# A nanobody against a Hyphomonadaceae thioesterase family protein

The target is a thioesterase family protein from Hyphomonadaceae.

Target sequence: MTTITIPPAFNGPPGSGNGGYSAGLLAAHLDGPHTIRINAPIPLNRPLAMRREDGITTLHDGDAVIMTARPEAPSIAPRPAPSFEAAKDASEHPRPFGAGEQSVCFVCGRNRAEGEGLRIFCGQLDDGETAATVWTPHETFGGEDGLVRPEILWSALDCPGGFSLPDVDRALLGEMNAEILERPPVGEPLIIQAWRTGGKGRKHFAGTALYRPDGTLLAHADTVWFAVDTEQFEANA

Starting nanobody: EVQLVESGGGLVQAGGSLRLSCVASGITFDDSSMAWYRQPPGNERDWVATIDDRFTVYADSVKGRFTVSRDNAKNTLYLQMNSLEPEDTATYYCWDFASMIWGQGTLVTVSS

This is the structural model for those sequences.
């Protein structure tokens, strides 16, 4: 029986696994691109059982389904990279998103040490719509080959999608489908860009992408988000 | 503000049936995941069933007896419970992933 355990350090909201990290761990057991849907809060520090049936892979806590993976190519075409200078300028004025200064999210949490959290905070490009930042992956996020681990790349492509949503200060990742074209070495400054592509009901759709400073595309993702009322979410979280 | 309100609980004899409803306000249902949980007296909350636009999945203890469904036009999630057993006695809660909101619960008591 194949199991996946999300260590407590890789959380999204307090007490729950980070969506991108968890989806990235699941994706490592899959062949080809998949859309991974988060069906429930992701338990930390306990084995989640993988089941395969009719081409669908599911991750379970006991009988409860936590995530579902279905074969599907990403649908959002990646955009050309912004210049490194434009992304750097955006990174110096990050917009508010998530729980702000008290956030402990593995990816965008301000209350995480460098090398412990990714500390990815996006600002806006000059178009006032596109989110961007620069990110230098810390050595702690590399594999034995010195390249950023695949689940860390999935993580880096998660929260920037939320930063791209207009007038949304808090959102939950609902689905993700990432494609990694090339794993970069740790310690290399990189560009992250995210852009909203649409919405339907409670859903917001966004593309995210990761580039070398010269604009070479390294990875990209489709992300689906649910905007939440910050006050109600904090009262019930 | 999103609210979920369960109803349809009550006292039923073993072997009987009940249909629970969970009505949402402040949102319109979509294809996101929703679930039923239950909390037996003096015990932890246990997962019962999950529904999204692609599938339904059930706890082994209820499979074949319970059916989850939803009617997006009525903003209502349902749980049809058949062949009820005393072990099904619990407060039943609905849960919506997109908002992370729980309902207040509805009590089901199954007498032997």
């Amino acid at each position: 029986m194949t199991t996946i355990t999300i260590p407590p350090a890789f959380n999204g909201p307090p007490g729950s696994g980070n969506g991108g990290y968890s989806a990235g761990l699941l994706a490592a057991h899959l062949d080809g691109p998949h859309t991974i849907r988060i069906n429930a809060p992701i338990p930390l520090n306990r084995p989640l059982a993988m089941r395969r049936e009719d081409g669908i892979t599911t991750l379970h806590d006991g009988d409860a389904v936590i995530m579902t993976a279905r074969p599907e190519a990403p649908s959002i075409a990646p955009r050309p990279a912004p210049s490194f200078e434009a992304a750097k300028d955006a990174s110096e004025h990050p917009r508010p998103f998530g729980a702000g200064e008290q956030s402990v999210c593995f990816v965008c949490g301000r209350n995480r040490a460098e090398g412990e959290g990714l500390r990815i905070f996006c600002g806006q490009l000059d178009d006032g719509e596109t989110a961007a930042t620069v990110w230098t992956p810390h050595e702690t996020f590399g594999g034995e080959d010195g390249l950023v681990r695949p689940e860390i790349l999935w993580s880096a492509l998660d929260c920037p999608g939320g930063f791209s949503l207009p007038d949304v200060d808090r959102a939950l990742l609902g689905e993700m489908n990432a494609e990694i074209l090339e794993r970069p070495p740790v310690g290399e400054p990189l560009i992250i860009q995210a852009w909203r592509t649409g919405g339907k009901g409670r859903k917001h759709f966004a593309g995210t992408a990761l580039y070398r400073p010269d604009g070479t595309l390294l990875a990209h993702a489709d992300t689906v988000w649910f905007a939440v009322d910050t006050e109600q979410f904090e009262a019930n979280a | 503000e999103v609210q979920l309100v369960e109803s349809g609980g009550g006292l039923v004899q073993a072997g009987g049936s009940l249909r629970l409803s969970c009505v949402a306000s402040g949102i319109t249902f979509d294809d996101s995941s929703m679930a039923w949980y239950r909390q037996p007296p003096g015990n932890e909350r246990d997962w019962v069933a999950t529904i999204d636009d692609r599938f339904t999945v059930y706890a082994d203890s209820v499979k074949g007896r319970f059916t989850v469904s939803r009617d997006n036009a009525k903003n209502t999630l349902y749980l049809q419970m058949n062949s009820l057993e005393p072990e099904d006695t619990a407060t039943y809660y609905c849960w919506d992933f997109a908002s992370m909101i729980w309902g207040q619960g509805t009590l089901v008591t199954v007498s032997s």

The site spans target strands bearing R37, I38, V65, T68, R70, L173, K203 and F226, loop residues such as N39 and R202, and a helix around Q232. Numbering runs sequentially along each chain, without an antibody scheme.

Every structure and outcome here is computed, and none comes from a binding measurement. Each mutant is made from, and compared with, the best design so far, called the current lead. Replacements are always in the nanobody.

## CDR3 and CDR1 around target R202 and K203

Problem: What does S to W at position 99, in CDR3, do?

Solution: The mutant scores level with the starting design, which stays the current lead. Serine only grazes target R202, whereas tryptophan lies against R202 and D229. Nanobody I27 loses its contact with R202, perhaps offsetting the added surface.

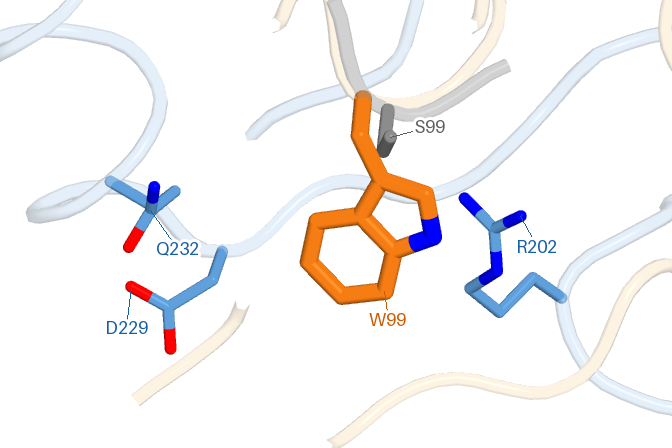
S to W at position 99, with the old side chain gray, the new one orange, and target R202, D229 and Q232 blue. Only one of the repeated predictions is pictured each time, with dashes for its possible hydrogen bonds; the description keeps to bonds found in a majority of the models.

Problem: How does S to G at position 32, in CDR1, fare?

Solution: It scores about the same and is set aside. Serine hydrogen-bonds to target R202 and rests against F226, while glycine merely brushes F226. That hydrogen bond appears dispensable.

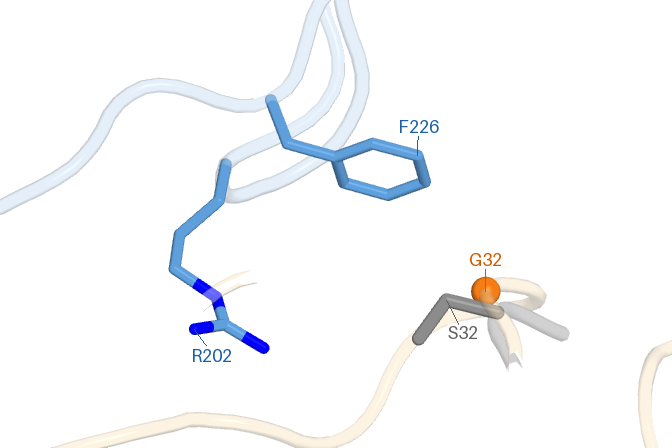
S to G at position 32, beside target R202 and F226.

Problem: What follows from S to E at position 99, in CDR3?

Solution: This mutant scores below the current lead. Serine's faint contact with target R202 might suggest room for a salt bridge, but the glutamate mutant cannot be placed reliably, leaving the cause unclear.

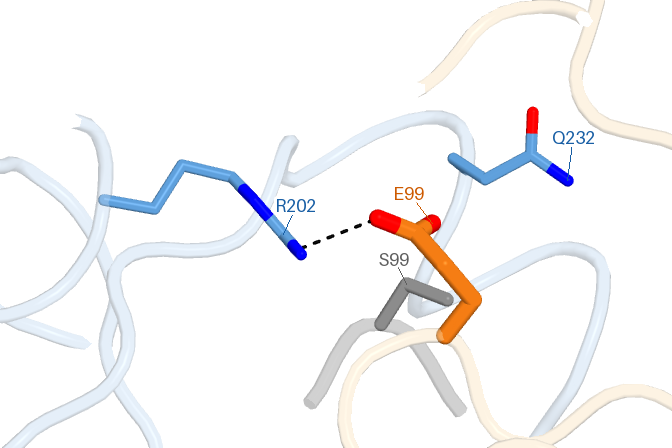
S to E at position 99, near target R202 and Q232.

Problem: What about D to F at position 31, in CDR1?

Solution: It scores far below the current lead. Aspartate makes a salt bridge with target K203 and a backbone hydrogen bond to R37. The mutant has no dependable pose, but losing a negative charge beside these basic residues is a plausible cause.

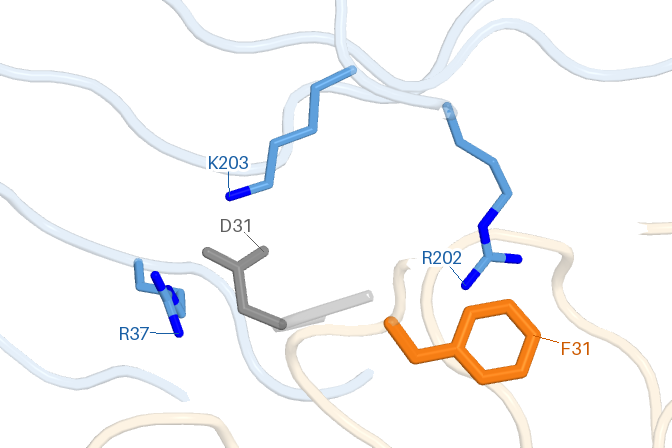
D to F at position 31, laid onto the earlier design's pose, with target R37, R202 and K203.

## CDR3 and CDR1 where strands meet loops

Problem: How does F to Y at position 97, in CDR3, compare?

Solution: The mutant scores above the current lead and takes its place. Both rings lie against target I38, N39 and A40. Tyrosine gives up contact with F226 but hydrogen-bonds to the backbone of target L173, so its hydroxyl probably anchors the ring by satisfying a polar main-chain group.

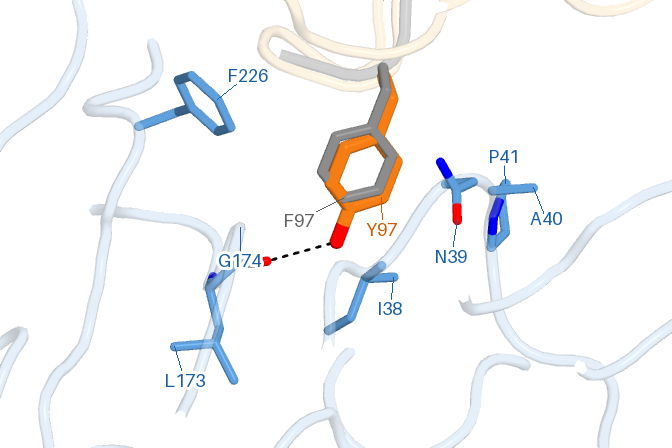
F to Y at position 97, among target I38, N39, A40, L173 and F226.

Problem: What is the effect of D to M at position 30, in CDR1?

Solution: It scores on a par with the current lead, which keeps D30. A salt bridge with target R202 gives way to packing against R202, K203 and F226. Nanobody S32 and D96 also lose their polar links to R202, so gains and losses may cancel.

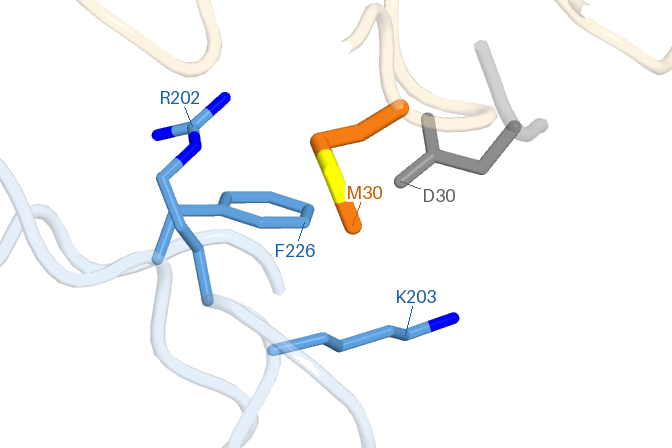
D to M at position 30, beside target R202, K203 and F226.

Problem: Where does Y to M at position 97, in CDR3, land?

Solution: Methionine scores below tyrosine, so Y97 stays. It still reaches target I38, N39 and A40, but the hydrogen bond to L173 disappears. Flexible hydrophobic bulk seems an incomplete substitute for a ring with a hydroxyl.

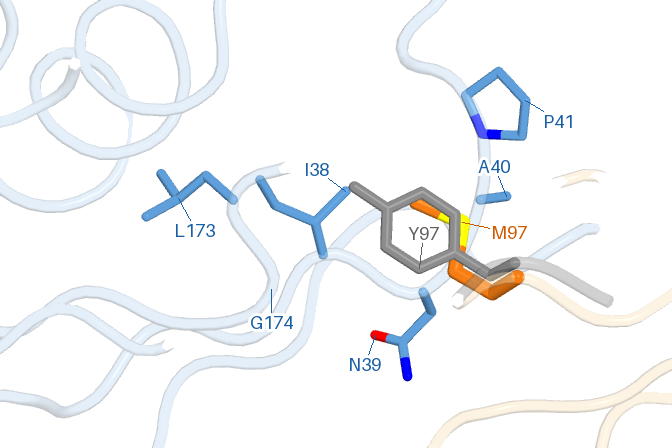
Y to M at position 97, among target I38, N39, A40 and L173.

Problem: What happens with D to V at position 96, in CDR3?

Solution: Scoring above the current lead, this mutant is carried forward. The salt bridge with target R202 goes, and valine hardly reaches that arginine. Neighbouring nanobody Y97 trades target N39 and A40 for L173 and G174, suggesting that the branched valine helps indirectly by shaping the loop.

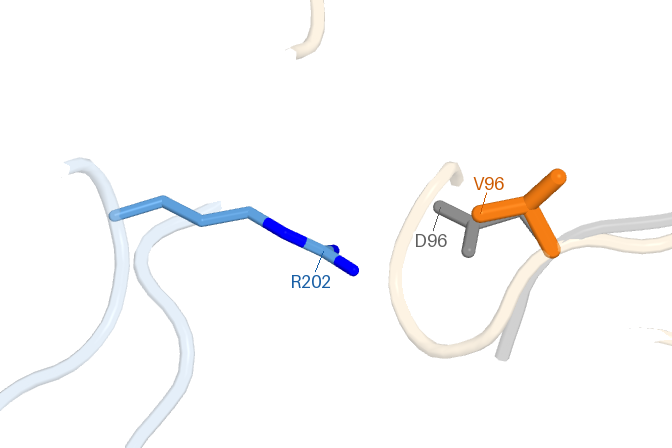
D to V at position 96, near target R202.

## CDR2 and CDR3 along the strands

Problem: How does F to E at position 55, in CDR2, fare?

Solution: The two score about equally, and F55 remains. In the current lead, phenylalanine touches target N39, whereas glutamate forms a salt bridge with target R70. The cost of stripping water from the charges may cancel their attraction.

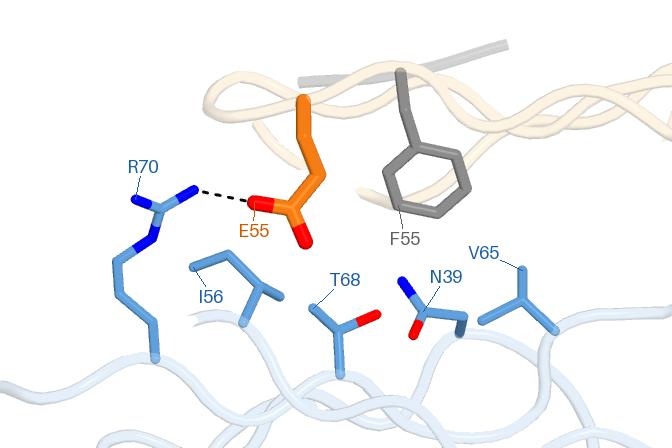
F to E at position 55, with target N39, I56 and R70.

Problem: What does Y to S at position 97, in CDR3, do?

Solution: The mutant scores far below the current lead. Tyrosine nestles against target I38, L173, G174 and F226 and hydrogen-bonds to the L173 backbone. Serine only skims I38 and L172, and is presumably too short to fill the space or deliver its hydroxyl.

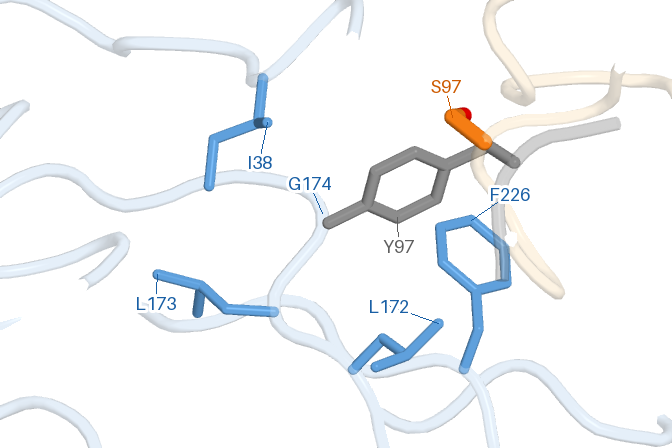
Y to S at position 97, among target I38, L172, L173, G174 and F226.

Problem: What comes of V to W at position 57, in CDR2?

Solution: It scores far above the current lead and replaces it. Valine touches only target V65, while tryptophan covers V65 and T68. Nanobody T50 also gains contact with target V65, and nanobody F55 with target I56. The broad ring probably seats CDR2 more fully on this uncharged patch.

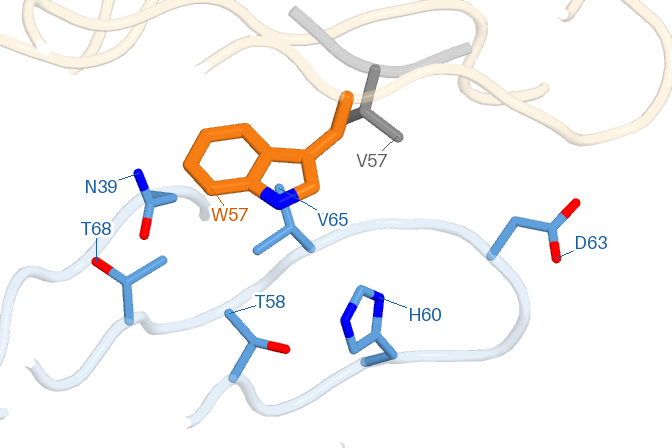
V to W at position 57, with target T58, H60, V65 and T68.

## Across the three CDRs

Problem: What about S to L at position 33, in CDR1?

Solution: Leucine scores far below the current lead. Serine hydrogen-bonds to both the backbone and side chain of target N39. No trustworthy pose emerges for the mutant, but leucine lacks a hydroxyl and may crowd this close polar contact.

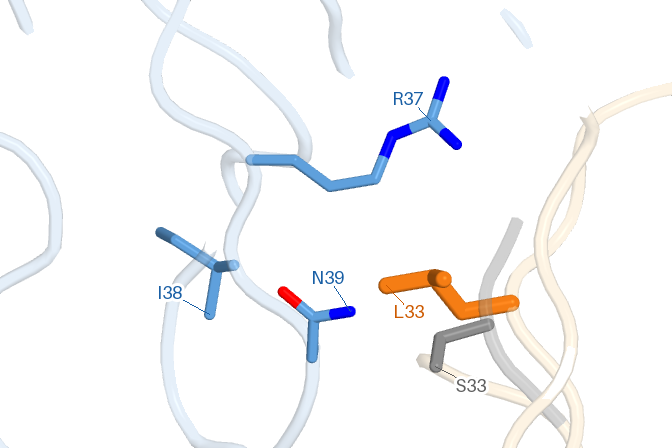
S to L at position 33, beside target R37, I38 and N39.

Problem: How does D to E at position 30, in CDR1, compare?

Solution: It scores level with the current lead and is not kept. Although the charge is preserved, the salt bridge with target R202 gives way to a backbone hydrogen bond to K203. As with methionine, the bridge appears replaceable.

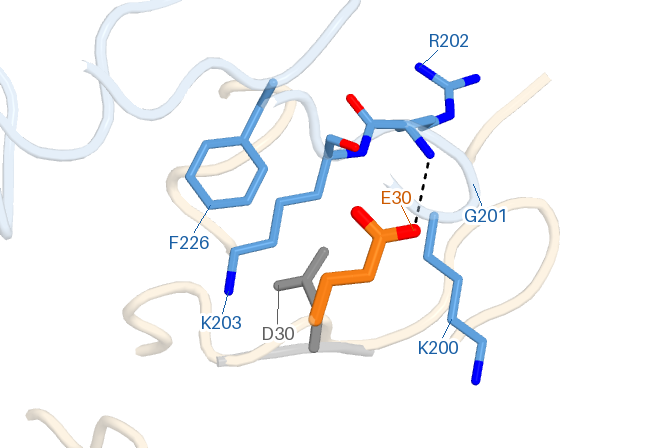
D to E at position 30, near target R202, K203 and F226.

Problem: What follows from W to L at position 57, in CDR2?

Solution: This mutant scores far below the current lead. Leucine keeps target V65 but misses T68, and nanobody F55 moves from target I56 to T68. Hydrophobicity alone seems insufficient without tryptophan's reach.

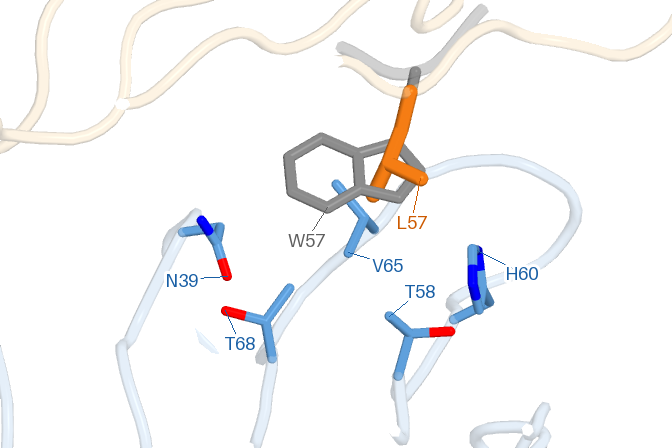
W to L at position 57, with target T58, H60, V65 and T68.

Problem: Where does A to V at position 98, in CDR3, land?

Solution: It scores below the current lead. Alanine sits against target L172, whereas valine meets F226. Nanobody Y97 loses both its own contact with F226 and its backbone hydrogen bond to target R202, so the extra bulk may displace it.

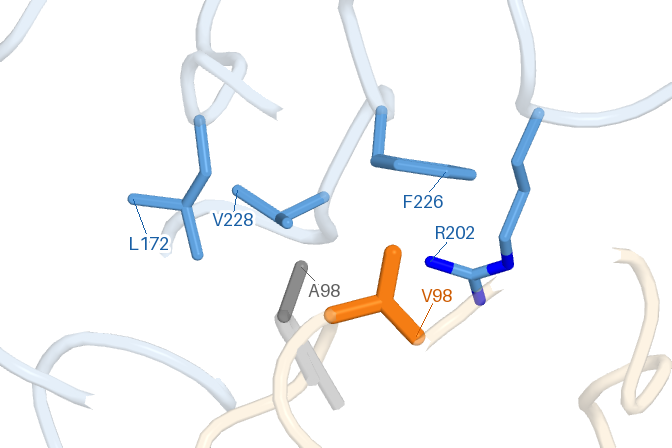
A to V at position 98, among target L172, R202, F226 and V228.

Problem: What is the effect of S to D at position 33, in CDR1?

Solution: Aspartate scores below serine, which stays. It gains a salt bridge with target R37 and still hydrogen-bonds to N39, but loses the bond to that residue's backbone. Nanobody W95 also parts from target N39 and A40. Together with the leucine result, this suggests that a small polar side chain fits best.

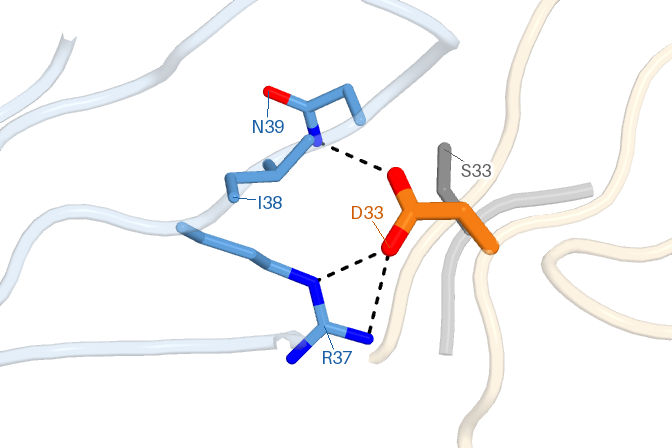
S to D at position 33, beside target R37, I38 and N39.

Problem: What happens with R to Y at position 54, in CDR2?

Solution: The mutant scores about even with the current lead, so R54 remains. Arginine lies against the like-charged target R70, while tyrosine hydrogen-bonds to R70 and touches both it and R37. The contacts do not clearly explain why this friendlier chemistry brings no gain.

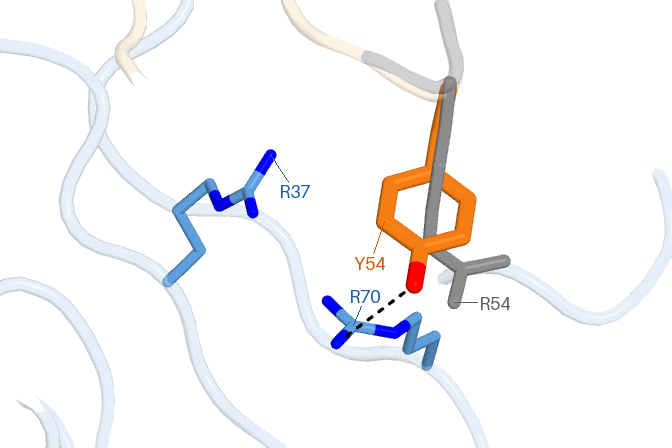
R to Y at position 54, near target R37 and R70.

## The whole interface

The best design scores far above the start. It carries F to Y at position 97, D to V at position 96 and V to W at position 57, and its interface is predicted with confidence.

Final nanobody: EVQLVESGGGLVQAGGSLRLSCVASGITFDDSSMAWYRQPPGNERDWVATIDDRFTWYADSVKGRFTVSRDNAKNTLYLQMNSLEPEDTATYYCWVYASMIWGQGTLVTVSS

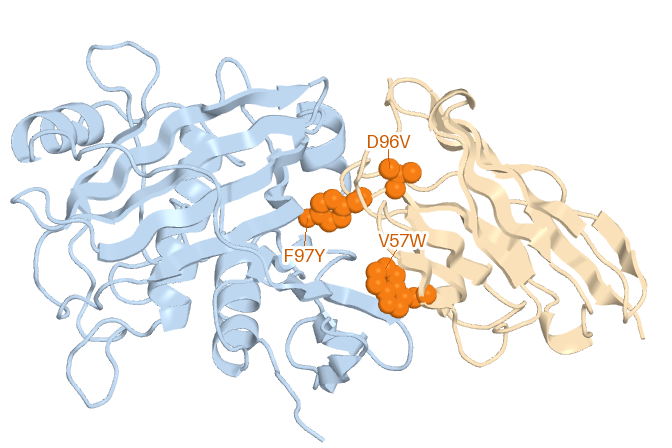
The final complex, with the target pale blue, the nanobody pale orange, and side chains that differ from the start as orange spheres.

The predictions favor two aromatic anchors on the nanobody. Tryptophan at 57 spans target V65 and T68, while tyrosine at 97 lies against target I38 and F226 and bonds to the L173 backbone. Beside that tyrosine, they prefer valine to aspartate at 96 and alanine to valine at 98.

In CDR1, they favor a small serine at 33 facing target N39 and an acidic aspartate at 31 facing target K203. Nanobody D52 and D53 pair with target R37, though no mutant tests them. Positions 30, 32, 54 and 55 tolerate the replacements tried.

The predictions argue against shrinking either anchor, enlarging 33 or 98, and placing phenylalanine at 31 or glutamate at 99. Although the site is rich in basic residues, none of the newly introduced negative charges improves predicted binding, and close fit appears to matter more.